# Nanobody substitutions against a DUF2249 domain-containing protein

The surface this nanobody covers is a largely helical patch, bordered by loops, on a DUF2249 domain-containing protein from Pseudomonadota. All structures and binding effects described here are computed predictions, and none is an experimental result.

Target sequence: MGVEPKRWRDAQGEHIDVRGLPPPQPLVAILRLVHEVQDDDGVVIVHHDRDPLLLYPQLAEIGWRAERLEADADTVLLRLERDP

Starting nanobody: QVQLQESGGGLVQAGGSLRLSCAASGFISNIIFMGWYRQAPGKEREFVAAIFGGDGKEYADSVKGRFTISRDNAKNTVYLQMNSLKPEDTAVYYCAALVLRRGGFFQYWGQGTQVTVSS

In silico complex, binder last:
Amino acid sequence: MGVEPKRWRDAQGEHIDVRGLPPPQPLVAILRLVHEVQDDDGVVIVHHDRDPLLLYPQLAEIGWRAERLEADADTVLLRLERDP
Amino acid sequence: QVQLQESGGGLVQAGGSLRLSCAASGFISNIIFMGWYRQAPGKEREFVAAIFGGDGKEYADSVKGRFTISRDNAKNTVYLQMNSLKPEDTAVYYCAALVLRRGGFFQYWGQGTQVTVSS
Repeated sequence: MGVEPKRWRDAQGEHIDVRGLPPPQPLVAILRLVHEVQDDDGVVIVHHDRDPLLLYPQLAEIGWRAERLEADADTVLLRLERDP
Repeated sequence: QVQLQESGGGLVQAGGSLRLSCAASGFISNIIFMGWYRQAPGKEREFVAAIFGGDGKEYADSVKGRFTISRDNAKNTVYLQMNSLKPEDTAVYYCAALVLRRGGFFQYWGQGTQVTVSS
């Protein structure tokens, strides 16, 4: 039984907050959510407490990309979407 | 399916070293990471270390500087070198793999290998 990250949906997309989770839980949760997205234009918004360097190659392997968004100093905010 | 086989556990005195091995077999394409978890009696299973496809590595804070994860791609085997062992490291160590399959990401587990560190 593990800690589930907080998720919510709004106009920006499907949010997932993985701050405070020990590795590898943030990576696993993000990849599972990304895989669940069925819409071709679906968006995932990640709230992270560090730059997840190991995530980016994994996203590329499954045809997704990430853009870093402006955020508070204690948050790395990422917008994930499928590559065109 | 993926099968994971651990080896290298045993009894060692505090301050000693052990090297665990985890060999992966079966349908081993699309493994995202391989790594180690451990479970002491009466405690929850906890993350120890993992190695990813690009040779990125993650460690639990409690083992940083003492444990080193590595991989031999020719043998599909991951190793955990455990140095400066403490009685608190006593646990069953499980190899784990995260695999991308149709239907999502699935985690596979080995059977576990006992590590006992005596004072």

Residues are numbered sequentially along each chain, not by an antibody scheme. Every substitution is in the binder, and each design is built on and compared with the running best, initially the starting nanobody.

1. What does E58Y in CDR2 do? The design ranks worse. An aromatic ring replaces an acidic side chain, but neither version settles into a reliable pose, so contacts cannot explain the result.

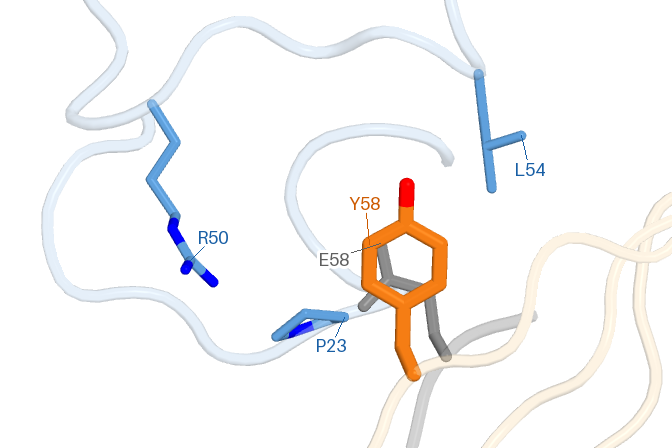
E58Y is shown with the old side chain in gray, the new one in orange, and target Pro23, Arg50 and Leu54 in blue. Throughout, dashed lines are the polar contacts of just the one model drawn; the text goes by what most predictions agree on, which may be fewer bonds.

2. How does G56W, also in CDR2, fare? Predicted binding is weaker. Tryptophan adds bulk and limits the backbone freedom that glycine allows, though the binder's placement is uncertain both before and after.

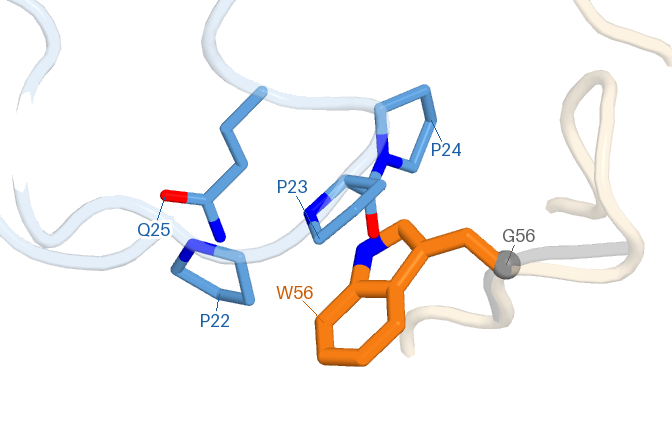
G56W appears near target Pro22, Pro23, Pro24 and Gln25, with the old binder laid onto the new pose.

3. What about G56Y at the same position? It is predicted to be damaging, again without a dependable pose. Both aromatic replacements lose to glycine, which may mean that this loop position needs to stay small or flexible.

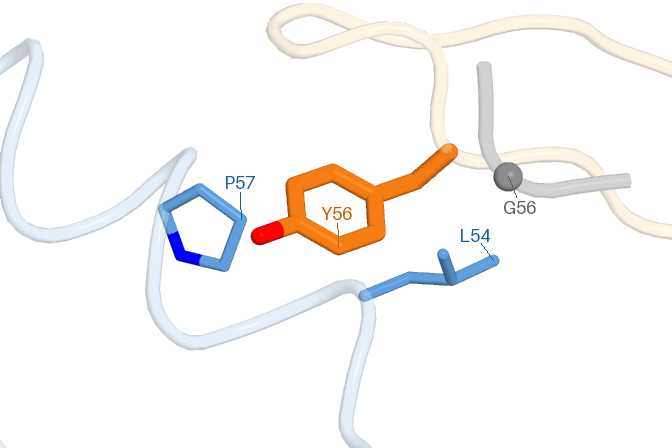
G56Y is drawn with target Leu54 and Pro57.

4. What follows from F33W in CDR1? This design ranks worse. The side chain stays aromatic and grows larger, but with no trustworthy placement for either version, no particular contact can be blamed.

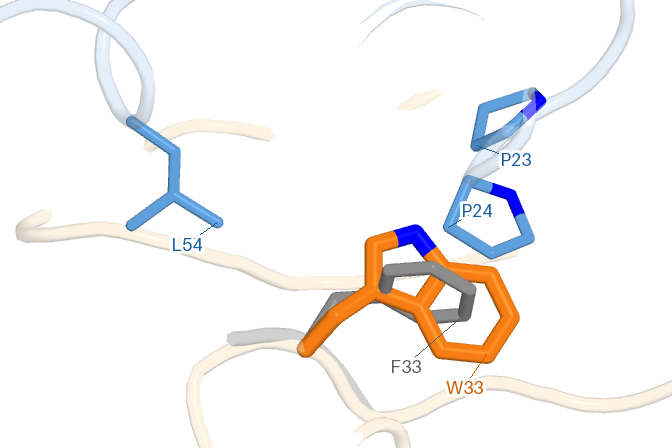
F33W is shown with target Pro23, Pro24 and Leu54, the old binder being laid onto the new pose.

5. How does Y59F in CDR2 compare? Predicted binding is about the same. Removing the hydroxyl leaves the pose unresolved, and the starting nanobody remains the running best.

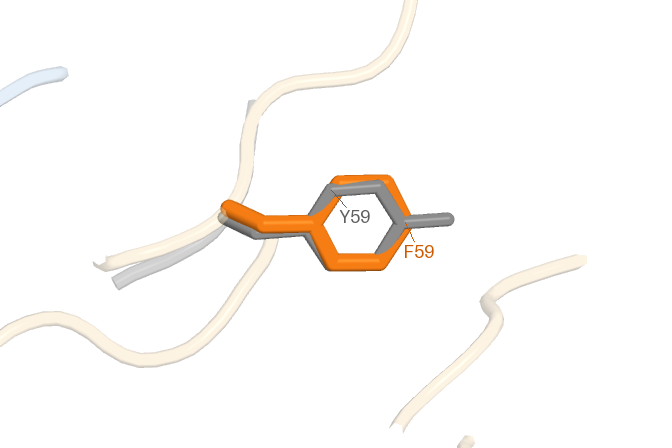
Y59F is shown with no target residue close enough to draw.

6. What is the effect of F105S in CDR3? It is predicted to be advantageous and is carried forward. The binder now adopts a defined pose, in which its Ser105 rests against target Arg32 and hydrogen-bonds to it. A small hydroxyl-bearing side chain plausibly suits this charged neighbor better than a bulky nonpolar ring.

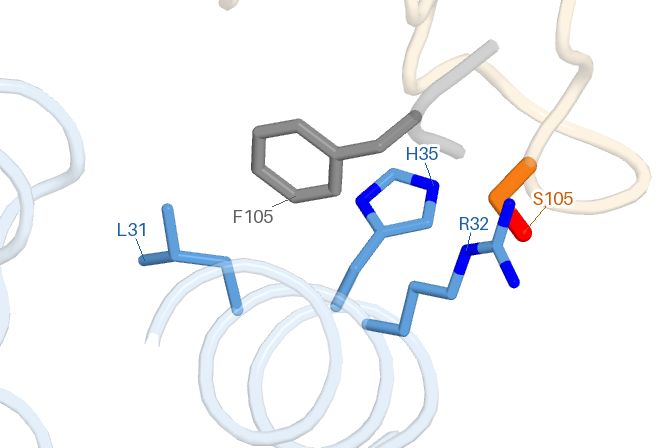
F105S appears beside target Leu31, Arg32 and His35.

7. What happens with Q107D, further along CDR3? The design ranks far better and becomes the running best. Binder Gln107 only grazes target Arg32, whereas Asp107 forms a salt bridge with it and also lies against target Met1. Pairing a carboxylate with the positive arginine is the likely source of the gain, which comes even though binder Ser105 loses its hydrogen bond to that arginine.

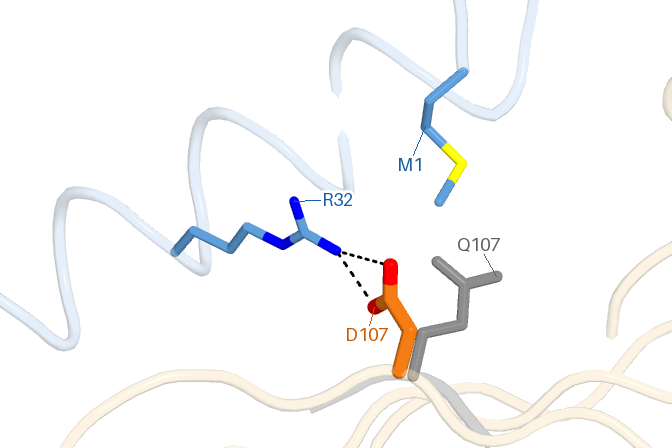
Q107D is drawn with target Met1 and Arg32.

8. How does F52Y/L100F/G103R/F106Y, spanning CDR2 and CDR3, fare? It is predicted to bind more tightly, and all four substitutions are kept. Binder Tyr52 meets target Leu27 as phenylalanine does, and binder Phe100 takes over leucine's contacts with target Leu31, Arg32 and His35. Binder positions 103 and 106 make no lasting contact in either form. Elsewhere, binder Ser105 regains its hydrogen bond, while binder Ile32 and Leu98 leave target Leu31 and Val28, respectively. No single substitution can be credited.

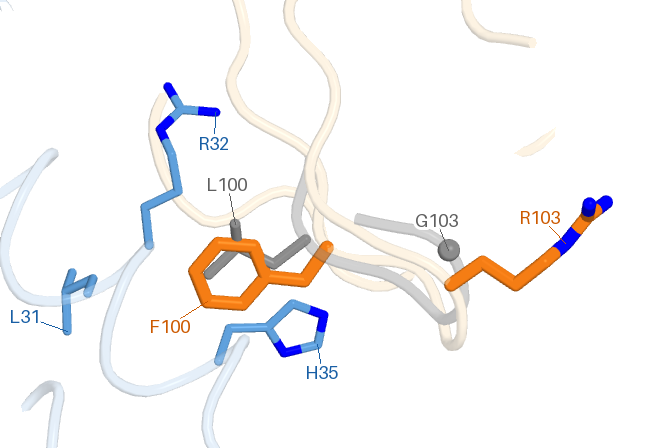
L100F/G103R is shown with target Leu31, Arg32 and His35.

9. What does F33K in CDR1 do? Predicted binding is far weaker. In the running best, binder Phe33 sits against target Met1, Pro24 and Val28, and with lysine the binder no longer has a reliable pose. Those neighbors have nonpolar side chains, so placing a charge among them is probably costly.

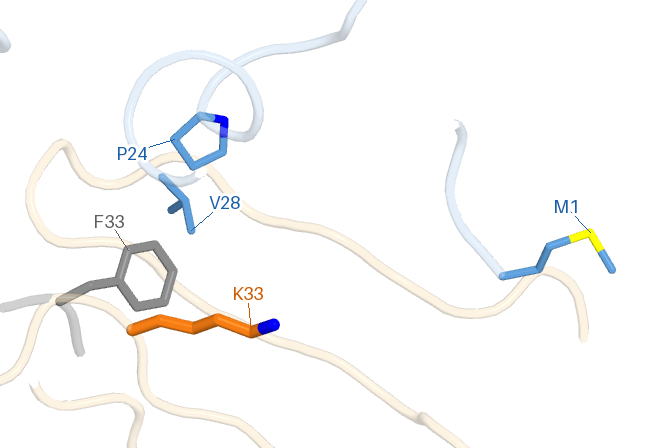
F33K appears with target Met1, Pro24 and Val28.

10. What does F33M do at that position? This design ranks better and becomes the running best. Binder Met33 keeps the contact with target Met1 but gives up the ring's contacts with target Pro24 and Val28, so the contacts alone do not explain the gain. Given the tryptophan and lysine results, a flexible, uncharged side chain of moderate size may fit most easily.

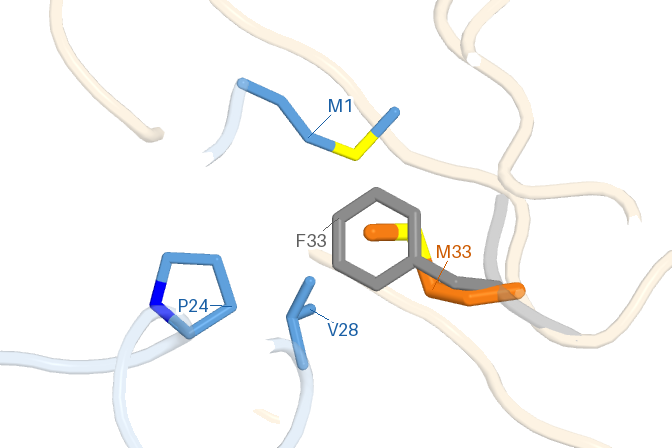
F33M appears with target Met1, Pro24 and Val28.

11. How does S105G in CDR3 turn out? It is predicted to be severely damaging. Glycine cannot make serine's side-chain hydrogen bond to target Arg32 and hardly reaches that residue. Binder Leu98 and Trp109 also come away from target Met1, and the backbone of binder Gly104 loses its hydrogen bond to target His35. Adjacent glycines may leave CDR3 too loose to hold its contacts.

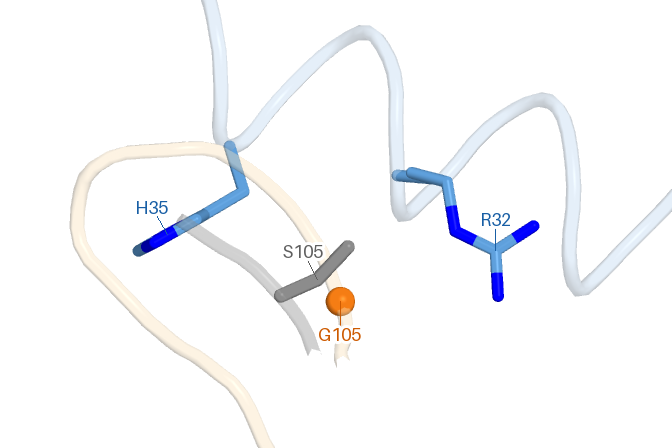
S105G is drawn with target Arg32 and His35.

12. What comes of F100Q in CDR3? The design is predicted to bind more weakly. Binder Phe100 spans target Leu31, Arg32 and His35, while glutamine retains only the histidine. The backbone hydrogen bonds from binder Arg101 and Gly104 to that histidine disappear, and binder Glu58 leaves target Pro23. New contacts, including a backbone hydrogen bond from binder Gly54 to target Glu61, do not compensate. A polar amide seems a poor substitute for a nonpolar surface against this helix.

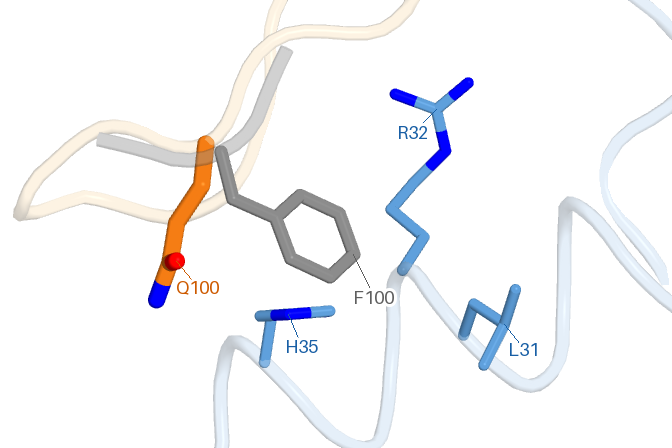
F100Q is shown beside target Leu31, Arg32 and His35.

13. Where does Y52D in CDR2 rank? It ranks far worse. Binder Tyr52 lies against target Leu27 and Gln58 in the running best, and the aspartate design has no dependable placement. A short, charged side chain presumably cannot cover the leucine as an aromatic ring does.

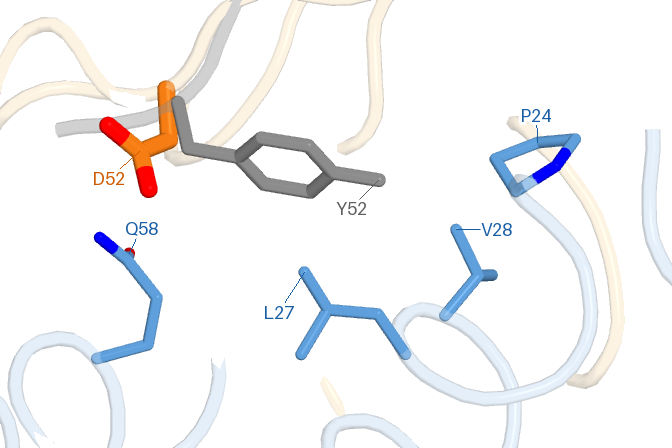
Y52D is laid onto the earlier design's pose, with target Pro24, Leu27, Val28 and Gln58 drawn.

14. What is the effect of M34T/G53R/K57T/G104L, which alters all three CDRs? The set is predicted to be tolerated, ranking about the same, and is not carried forward. Binder positions 53 and 104 keep their hydrogen bonds to target Gln58 and His35, respectively, probably because these use the backbone. Binder position 34 still has no steady contact, and position 57 still only brushes target Leu54. Binder Arg102 and Arg103 gain contacts with target His35 and Gln38, but some packing against target Met1 and Gln58 is lost, so the effects may cancel.

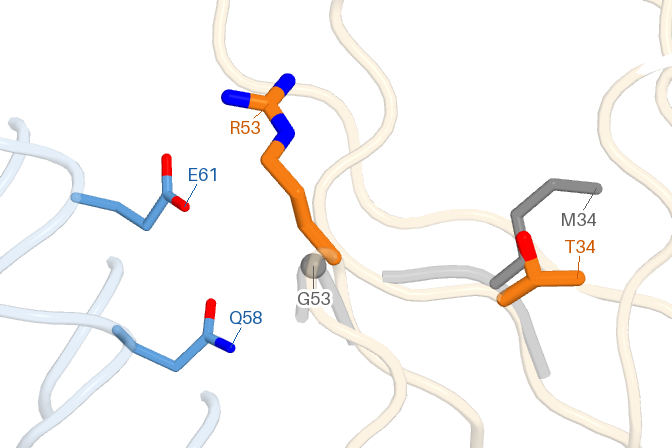
M34T/G53R is shown with target Gln58 and Glu61.

15. How does I32F/L98V/R101V/Y106F, in CDR1 and CDR3, compare? Predicted binding is far weaker. Binder Phe32 engages target Leu27, Leu31 and Gln58, where isoleucine makes only glancing contact, and binder position 106 stays out of the interface. However, binder position 98 shifts from target Met1 to Val28, and binder Met33 also leaves that methionine. Binder positions 101 and 104 both lose their backbone hydrogen bonds to target His35. These losses may outweigh the added packing, though no one substitution can be singled out.

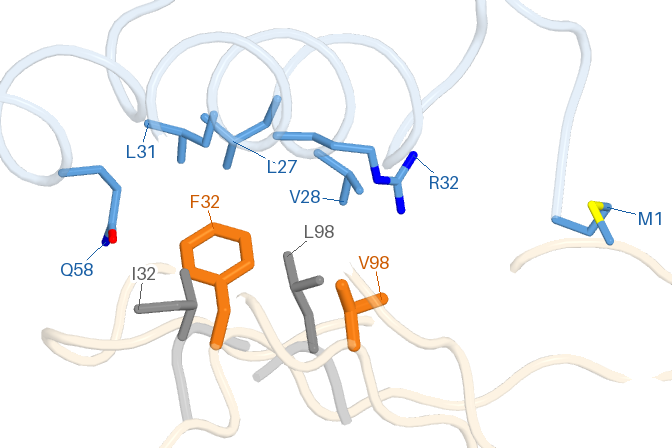
I32F/L98V appears with target Met1, Leu27, Val28, Leu31, Arg32 and Gln58.

16. What happens with L98G near the start of CDR3? The design ranks worse. Binder Leu98 presses against target Met1, whereas glycine scarcely reaches target Met1 or Arg32. The other loops gain contacts with target Pro24 and Val28, but binder Arg101 and Gly104 lose their backbone hydrogen bonds to target His35. Leucine may therefore support the shape of CDR3 as well as touching the target.

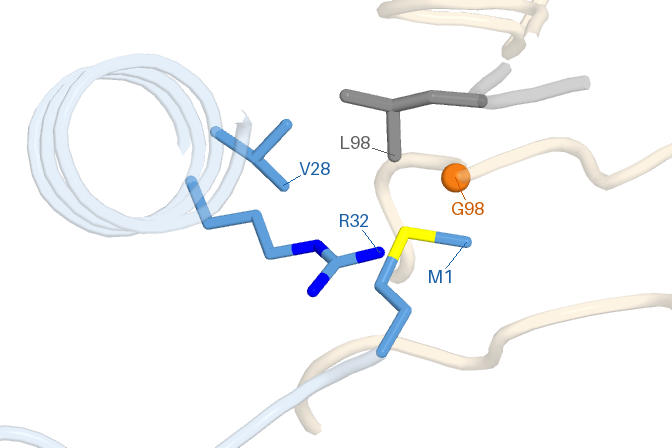
L98G is drawn with target Met1, Val28 and Arg32.

17. How does F100Y in CDR3 fare? It is predicted to bind more weakly. Like glutamine, tyrosine keeps target His35 but loses target Leu31 and Arg32. Binder Arg101 and Gly104 again lose their backbone hydrogen bonds, and binder Glu58 leaves target Pro23, although binder Ile32 and Tyr52 gain packing. Because tyrosine adds only a hydroxyl, the site appears to favor a nonpolar side chain, and being aromatic is not enough.

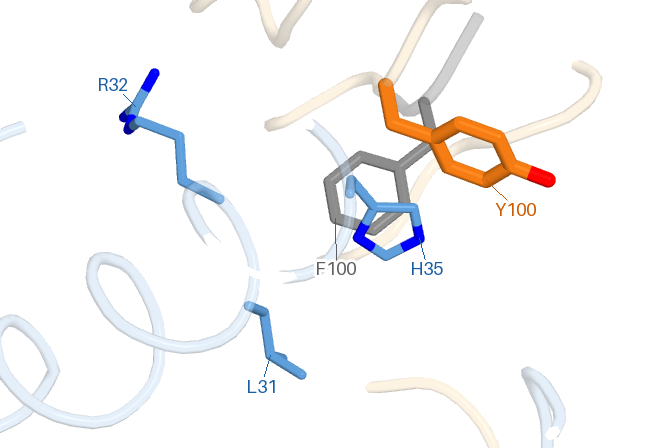
F100Y is shown beside target Leu31, Arg32 and His35.

18. What does S105H in CDR3 do? Predicted binding is essentially unchanged, so the running best keeps serine. In place of serine's hydrogen bond to target Arg32, histidine lies against target Arg32 and Glu36 and hydrogen-bonds to the glutamate. Set beside phenylalanine and glycine, this suggests that a hydrogen-bonding side chain matters more here than small size.

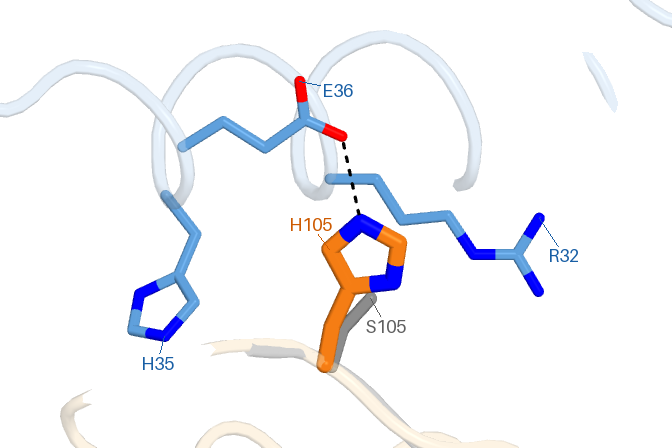
S105H appears with target Arg32, His35 and Glu36.

19. What follows from Y52T in CDR2? The design ranks far worse. Threonine touches and hydrogen-bonds to target Gln58 but lacks tyrosine's contact with target Leu27. The backbone hydrogen bond to that glutamine passes from binder Gly53 to Gly54. Binder Met33 moves onto target Leu27 and Val28, and both it and binder Leu98 leave target Met1. As with aspartate, losing the ring seems costly, and a new hydrogen bond does not make up for it.

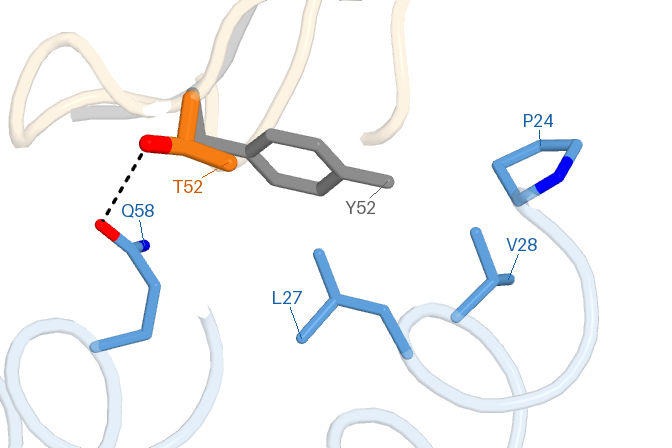
Y52T is drawn with target Pro24, Leu27, Val28 and Gln58.

The overall best is design 10, which carries F33M/F52Y/L100F/G103R/F105S/F106Y/Q107D. It ranks far better than the starting nanobody, and its interface is predicted with confidence.

Its sequence: QVQLQESGGGLVQAGGSLRLSCAASGFISNIIMMGWYRQAPGKEREFVAAIYGGDGKEYADSVKGRFTISRDNAKNTVYLQMNSLKPEDTAVYYCAALVFRRRGSYDYWGQGTQVTVSS

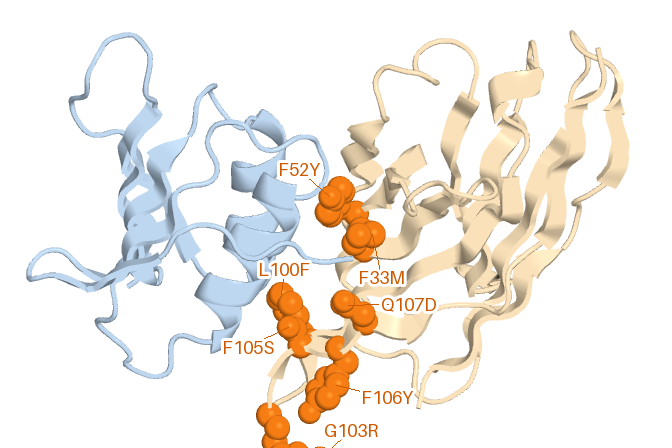
The whole final complex shows the target in pale blue and the binder in pale orange, with side chains that differ from the start as orange spheres.

The predictions favor a binder whose CDR3 meets target Arg32 with complementary chemistry: aspartate at binder position 107 for a salt bridge, and a hydrogen-bonding side chain, serine or histidine, at 105. At binder position 100 they favor a nonpolar side chain such as phenylalanine, lying across target Leu31, Arg32 and His35, while the backbone at binder positions 101 and 104 hydrogen-bonds to that histidine.

They also favor an aromatic ring at binder position 52 against target Leu27, methionine at 33 and leucine at 98. The last two gather around target Met1 with binder Asp107 and the framework residues Tyr37 and Trp109. Completing the modelled interface, binder Phe47 covers target Pro23 and Pro24, binder Glu58 meets target Pro23 and Leu54, and the backbone of binder Gly53 hydrogen-bonds to target Gln58.

In the binder, the predictions argue against lysine at 33, short polar side chains at 52, polar groups at 100, and glycine at 98 or 105. Tryptophan at 33, aromatic rings at 56 and tyrosine at 58 are also disfavored, though only tested without a reliable pose. Designs that gain contacts elsewhere while losing the CDR3 backbone hydrogen bonds to target His35 consistently rank worse.